# Side-chain changes in a minibinder for a RimJ/RimL family N-acetyltransferase

The target is a RimJ/RimL family protein N-acetyltransferase from Actinomycetota.

Target sequence: MSEALHAEPSPELAGSAGDRSRLRAWRDSDRAPFAAMNANPEVMRFFPSLRSRAESDAFVDHIVAQHRADGWGLWAVEVEGRFAGYVGLARATFAAPFTPAVEIGWRLDAWAWGRGAASAAARRVLDAAPGFGIDEVLSFTAALNLPSIAVMERIGMVRDPAGDFEHPNVADGHPLRPHVLYRWRPREGRV

Starting binder sequence: MEGLTRQEKTDAILRIASEAILEAADLLADPSTSPELRREARRTFDRASQIIQEIMMEKPPEEL

The predicted pose of the binder on its target:
Amino acid sequence: MSEALHAEPSPELAGSAGDRSRLRAWRDSDRAPFAAMNANPEVMRFFPSLRSRAESDAFVDHIVAQHRADGWGLWAVEVEGRFAGYVGLARATFAAPFTPAVEIGWRLDAWAWGRGAASAAARRVLDAAPGFGIDEVLSFTAALNLPSIAVMERIGMVRDPAGDFEHPNVADGHPLRPHVLYRWRPREGRV
Amino acid sequence: MEGLTRQEKTDAILRIASEAILEAADLLADPSTSPELRREARRTFDRASQIIQEIMMEKPPEEL
Repeated sequence: MSEALHAEPSPELAGSAGDRSRLRAWRDSDRAPFAAMNANPEVMRFFPSLRSRAESDAFVDHIVAQHRADGWGLWAVEVEGRFAGYVGLARATFAAPFTPAVEIGWRLDAWAWGRGAASAAARRVLDAAPGFGIDEVLSFTAALNLPSIAVMERIGMVRDPAGDFEHPNVADGHPLRPHVLYRWRPREGRV
Repeated sequence: MEGLTRQEKTDAILRIASEAILEAADLLADPSTSPELRREARRTFDRASQIIQEIMMEKPPEEL
């Protein structure tokens, strides 16, 4: 059994056995199924390209490093006791009018879709964000990524139409370059 | 012997950046790390993070 690569999330963030998804720390045993997801064209259809094993592993190392350094990041997701991808928080540092910022993001394997797993975990992540000192969370995706936009709306994020942008790291003219921006802040009275 | 392909160069850069970011993260997580070393570790973390994120977004790092 692989051991956790960083501290486990709090019980509230992790969720319980009856939840549609559970969050946990990453393990080395997650690398292979995560690399398979990142090489799967169906999973990656709203991203400009697939990822090699080395690129996928570097992404895991980045995630683990973020958790170790700051105590938050993208968490591993389990659905029905099986690794299914990630949900969590990341820093957005590319050049845009709203960066630097903290974003919420997810990527689930195709077998885990259609179960509310991403929405359930993402709600817990948003609820935890103030405890990490994060008072605004963004989300953005390709305008064509309607499934992810539906999740953003379902978890209570609000479209910022003035924040529509062309992602600088996606090639000019690529159909995935136009992006939409959503915002979230803790409800009043939480501070 | 043949030179490195673009992917082999990218993989080598990713291994270096991964090693650096994890080492920096361990220093940042350690409460005994001196303030000066902590500042250096944060700078290393940020540089390695930028390299990895740029590769993940299909933008190769600049070569020296």

All structures and effects on binding described here come from computational prediction, and none is a laboratory measurement.

## L22K

Should we expect L22K, in the binder's first helix, to leave binding intact or alter it? Alter it, for the worse, in the prediction. Leucine lies against the target's D61, V64 and A65. Lysine forms a salt bridge with D61 but leaves the other two, and the charge pair apparently does not repay the lost nonpolar contact. The starting design remains the incumbent, the best so far.

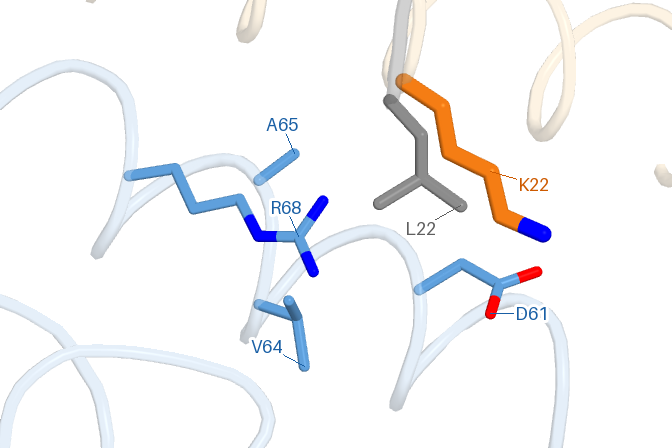
L22K beside target D61, V64, A65 and R68, with the old side chain gray, the new one orange and target residues blue. The close-ups each come from a single predicted structure, whose polar contacts are dashed; only those that persist from model to model count as bonds in the text.

## S18I and Q53W

Is binding lost with S18I and Q53W together? Yes, predicted binding declines sharply. Binder S18 gives up its hydrogen bond to target D61, although isoleucine touches A58, D61 and H62. On the second helix, tryptophan keeps target H62 and adds F59. Other contacts disappear, including binder D26's salt bridge to target R68. Added bulk may disturb the fit, but neither change can be blamed alone.

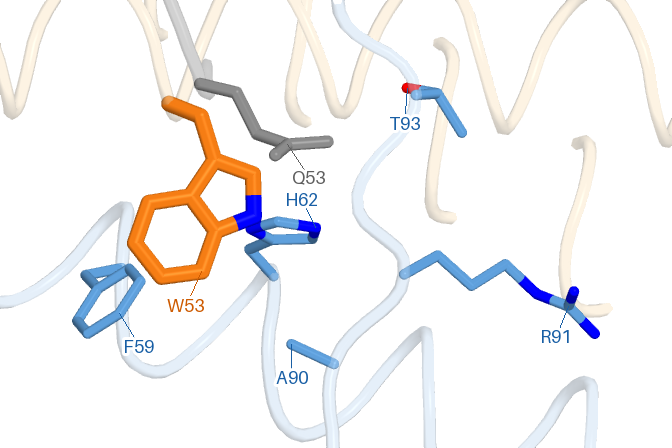
Q53W with target F59, H62, R91 and T93.

## L22H

Is the L22H variant worse at binding than the incumbent? Yes, it is predicted to be far worse. Histidine hydrogen-bonds to the backbone of target D61 and retains A65, but loses V64. A polar ring may suit this partly nonpolar patch poorly, though the contacts hardly explain so large a drop.

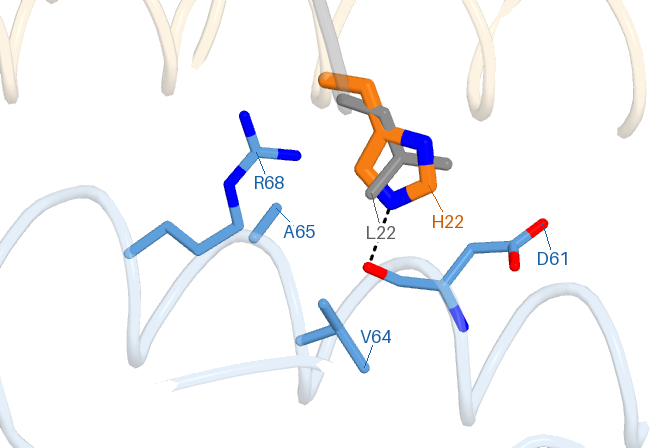
L22H with target D61, V64, A65 and R68.

## A25G and Q53T

Would you expect A25G with Q53T to leave binding as it is? Modelled binding becomes much worse. Binder A25 rests on target A65, which glycine only grazes, while threonine at 53 still meets target H62. The binder shifts, and its L22, F45 and M57 lose target A65, A69 and N169, respectively. Glycine removes a methyl group and tends to loosen helices, a plausible cause that this pairing cannot isolate.

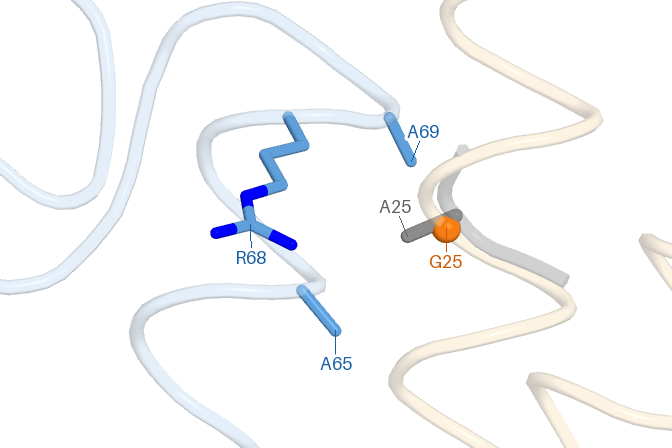
A25G with target A65, R68 and A69.

## I21V and Q53S

Do I21V and Q53S cost us binding? Yes, computed binding declines. Binder I21 spans target H62 and A65, whereas the shorter valine reaches only A65. Serine at 53 replaces glutamine's packing against H62 with a hydrogen bond, and the bridge from binder D26 to target R68 is lost. Both changes thin the cover around H62, which may be the cost.

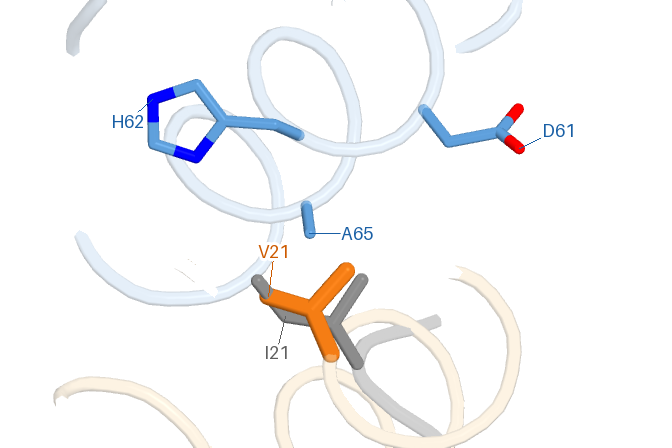
I21V with target D61, H62 and A65.

## D26S and F45W

Does a variant with D26S and F45W bind less well than the incumbent? Yes, according to the prediction. Serine cannot keep the salt bridge to target R68, while tryptophan covers the same target residues as phenylalanine: A65, Q66 and A69. The binder moves, its Q53 gaining a hydrogen bond to target H62 and its R42 losing a salt bridge to target D70. Either the broken bridges or the larger ring could be responsible.

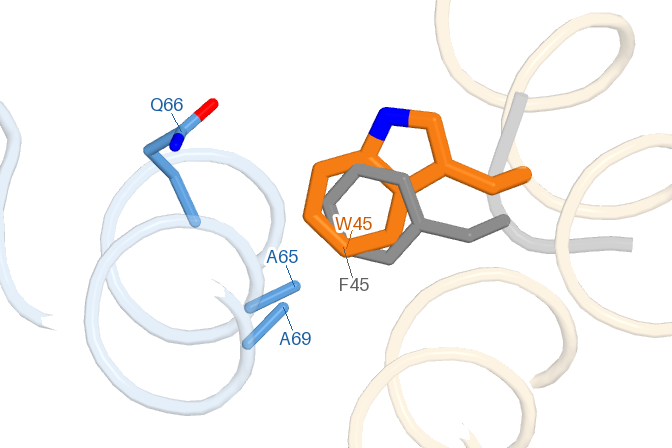
F45W with target A65, Q66 and A69.

## E58G

Should E58G, in the loop after the binder's second helix, preserve binding or alter it? Alter it, for the better, in the model. Glutamate only brushes target N169, and glycine only brushes R51, but binder I55 gains a backbone hydrogen bond to target R51. Glycine's flexibility may let the end of the helix settle there. This variant becomes the incumbent.

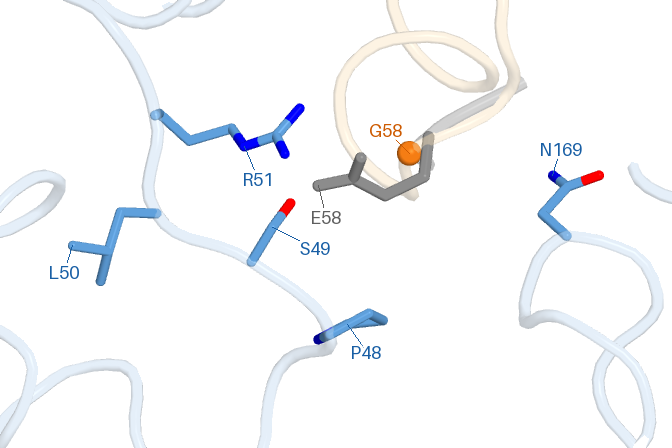
E58G with target P48, S49, R51 and N169.

## S18F and S49H

Is binding lost when the binder takes S18F and S49H? Yes, predicted binding falls steeply. The serines hydrogen-bond to target D61 and H62, respectively. With rings in their place, the binder cannot be reliably positioned, so its new contacts are unknown. Crowding at one or both sites is a reasonable guess.

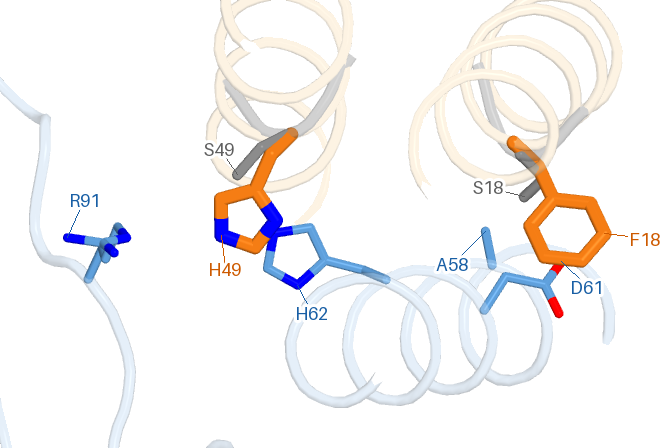
S18F and S49H laid onto the earlier design's pose, with target A58, D61, H62 and R91.

## R42L

Is the R42L variant a poorer binder than the incumbent? Yes, far poorer, as computed. Binder R42 forms a salt bridge with target D70, despite lying near the like-charged target R91. Leucine makes no lasting contact with the target, suggesting that the bridge is worth more than any relief from repulsion.

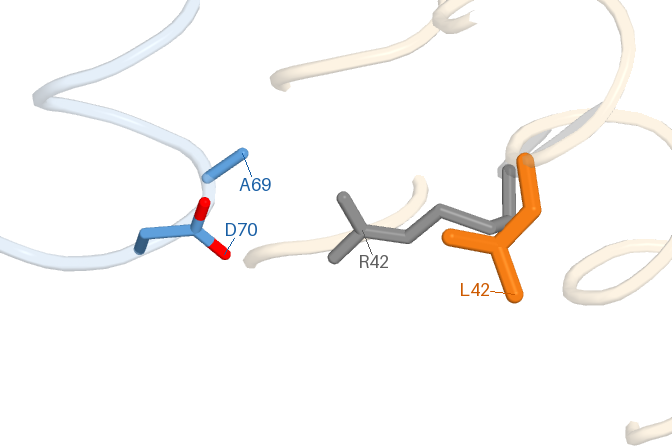
R42L with target A69 and D70.

## R42K

Can we expect R42K, which keeps the positive charge, to leave binding intact? No, predicted binding worsens, though less than with leucine. Lysine also fails to hold target D70 or any other partner. Charge alone seems insufficient, and arginine's reach and broad hydrogen-bonding tip probably matter.

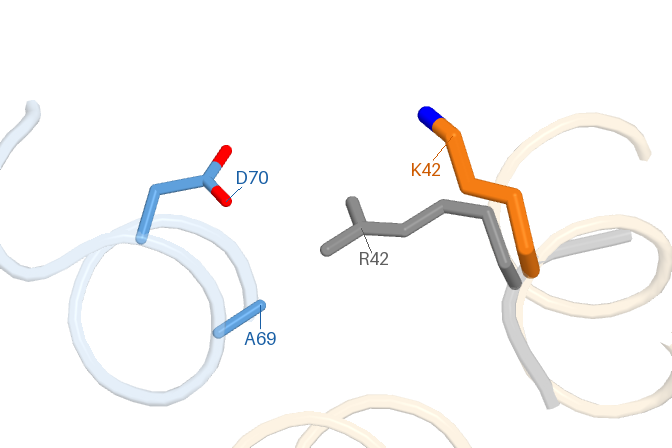
R42K with target A69 and D70.

## S49T and M57L

Does binding suffer with S49T and M57L? Yes, heavily, in the prediction. Threonine touches target H62 without serine's hydrogen bond, while leucine keeps methionine's partners, target H167 and N169. Binder Q53 leaves H62 to hydrogen-bond with target T93 and the backbone of R91. Disruption around H62 is a likely contributor, although M57L is not cleared.

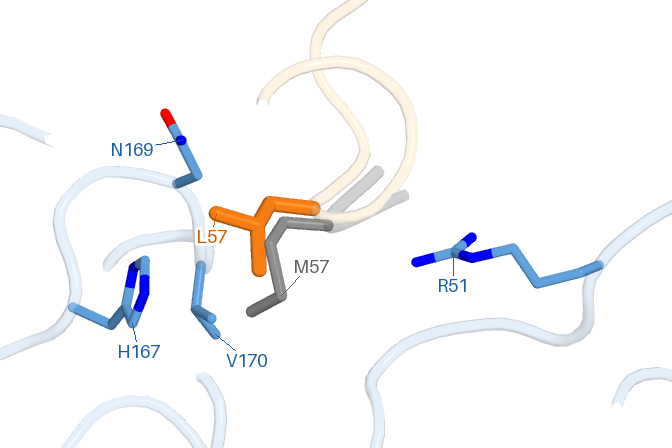
M57L with target R51, H167, N169 and V170.

## L22Y

Is L22Y worse at binding than the incumbent? No, the two are predicted to be comparable. Tyrosine keeps target D61 and V64, adds a hydrogen bond to D61 and drops A65. Binder I52 gains target F59, while binder D26 loses target R68. Gains and losses may cancel, and the incumbent keeps its leucine.

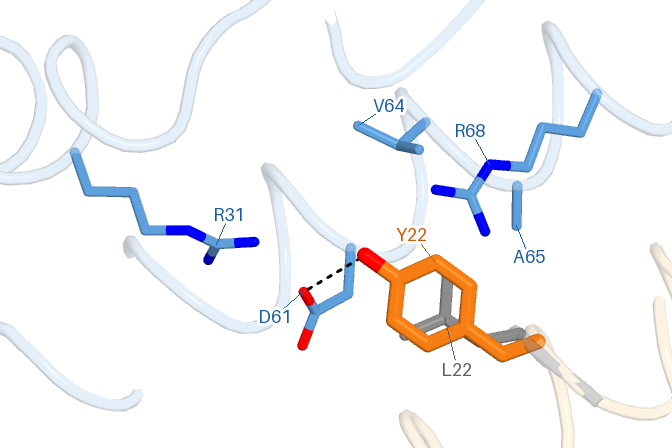
L22Y with target D61, V64, A65 and R68.

## L14A and I55L

Should we expect L14A with I55L to leave binding alone or move it? Move it, for the better, as modelled. Binder L14 leans on target E55 and A58, which alanine scarcely reaches. Leucine at 55 keeps the backbone hydrogen bond to target R51 but lets go of E55.

Nearby, binder T10 now meets target E55, and binder D11 hydrogen-bonds to target S52, though it approaches E55's like charge. Binder L22 loses target V64 and A65. A smaller residue at 14 may let the start of the helix draw closer, but the changes are not tested separately. Both enter the new incumbent.

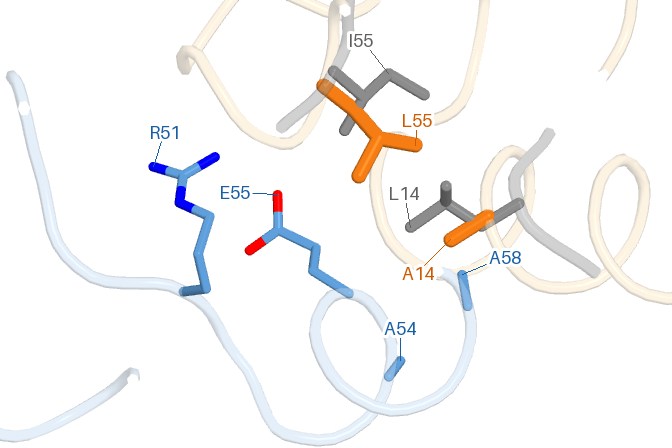
L14A and I55L with target R51, A54, E55 and A58.

## G58E

Is binding lost with G58E, which restores the original glutamate? Yes, computed binding declines. Glycine lies lightly by target S49 and R51, whereas glutamate skims F47, P48, N169, V170 and H179. Despite some new contacts elsewhere, binder M57 loses target H167 and binder D26 loses its bridge to target R68. Glycine is thus favored in two backgrounds, perhaps for its flexibility, and it stays.

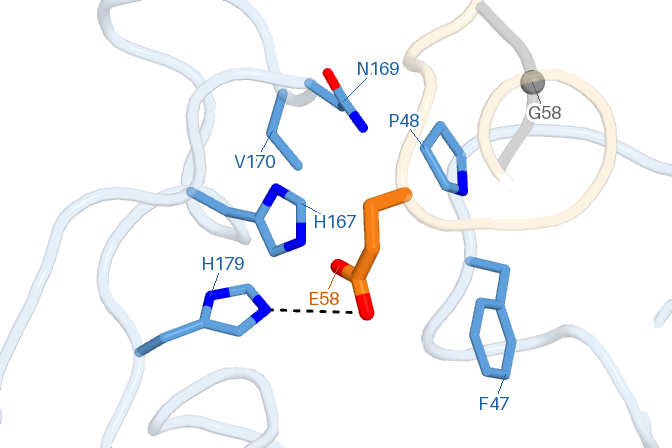
G58E, with the old binder laid onto the new pose, near target F47, P48, N169, V170 and H179.

## L22M

Does the L22M variant bind more weakly than the incumbent? No, predicted binding is about the same. Leucine now touches only target D61. Methionine adds A65, and binder S18 picks up target A58, with no evident benefit. One nonpolar chain seems to stand in for another, and the incumbent is retained.

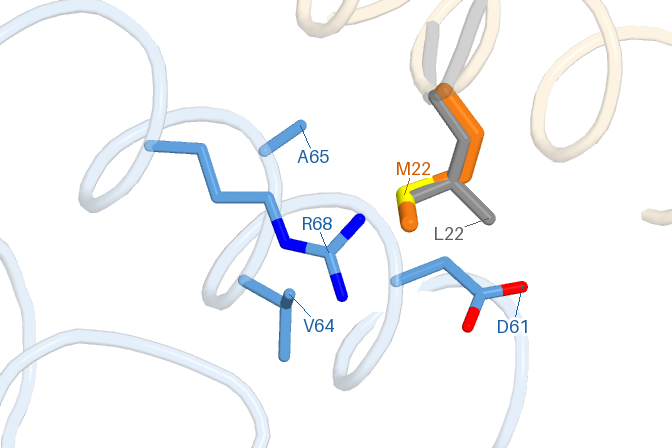
L22M with target D61, V64, A65 and R68.

## E54A and L55I

Would E54A with L55I leave binding intact or alter it? Predicted binding improves. Binder position 54 has only glancing contact with target N169 before and after. The restored isoleucine keeps the backbone hydrogen bond to target R51 and regains target E55, which binder M56 releases. Binder Q50 and K59 gain hydrogen bonds to the backbones of target T93 and P168, respectively. The end of the second helix may sit better, though neither change earns sole credit. Both are kept.

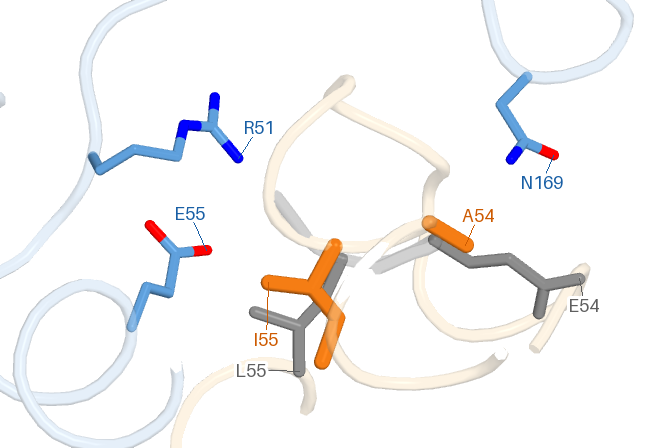
E54A and L55I with target R51, E55 and N169.

## What the target wants from a binder

That round gives the best design overall, predicted to bind far better than the start. It carries L14A, E54A and E58G, with position 55 back at isoleucine.

Final binder sequence: MEGLTRQEKTDAIARIASEAILEAADLLADPSTSPELRREARRTFDRASQIIQAIMMGKPPEEL

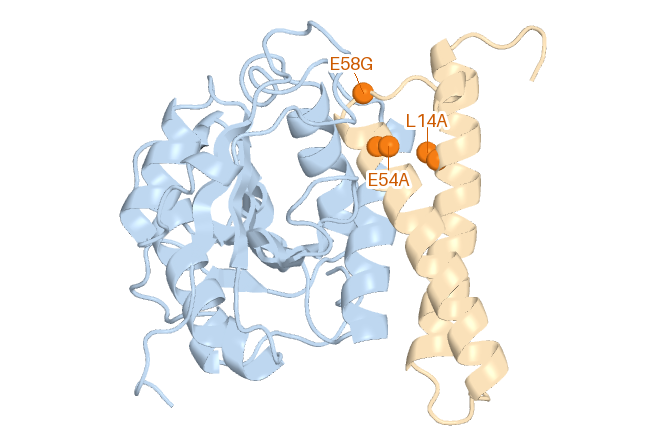
The whole final complex, target pale blue and binder pale orange, with the side chains that differ from the start as orange spheres.

The predictions favor two helices fitted against the target helix that runs from A54 to D70. Nonpolar binder residues I21, A25, L28, F45 and I52 cover it, while the small polar S18 and S49 hydrogen-bond to target D61 and H62, and binder Q53 also rests against H62. The clearest single preference is arginine at binder position 42, paired with target D70. Binder position 22 accepts leucine, methionine or tyrosine.

Toward the end of the second helix, binder I55 and M56 engage target R51, and binder M57 meets the target's loop residues F47, H167 and N169. The predictions favor glycine at binder position 58, and alanine at 14 and 54, although each alanine is tested only alongside a change at 55.

They disfavor lysine or histidine at 22 and leucine or lysine at 42. On the weaker evidence of paired changes, they also discourage enlarging 18, 45 or 49, trimming 21 or 25, and replacing Q53. An added salt bridge or hydrogen bond does not by itself improve predicted binding, so each must be weighed against the contacts it displaces.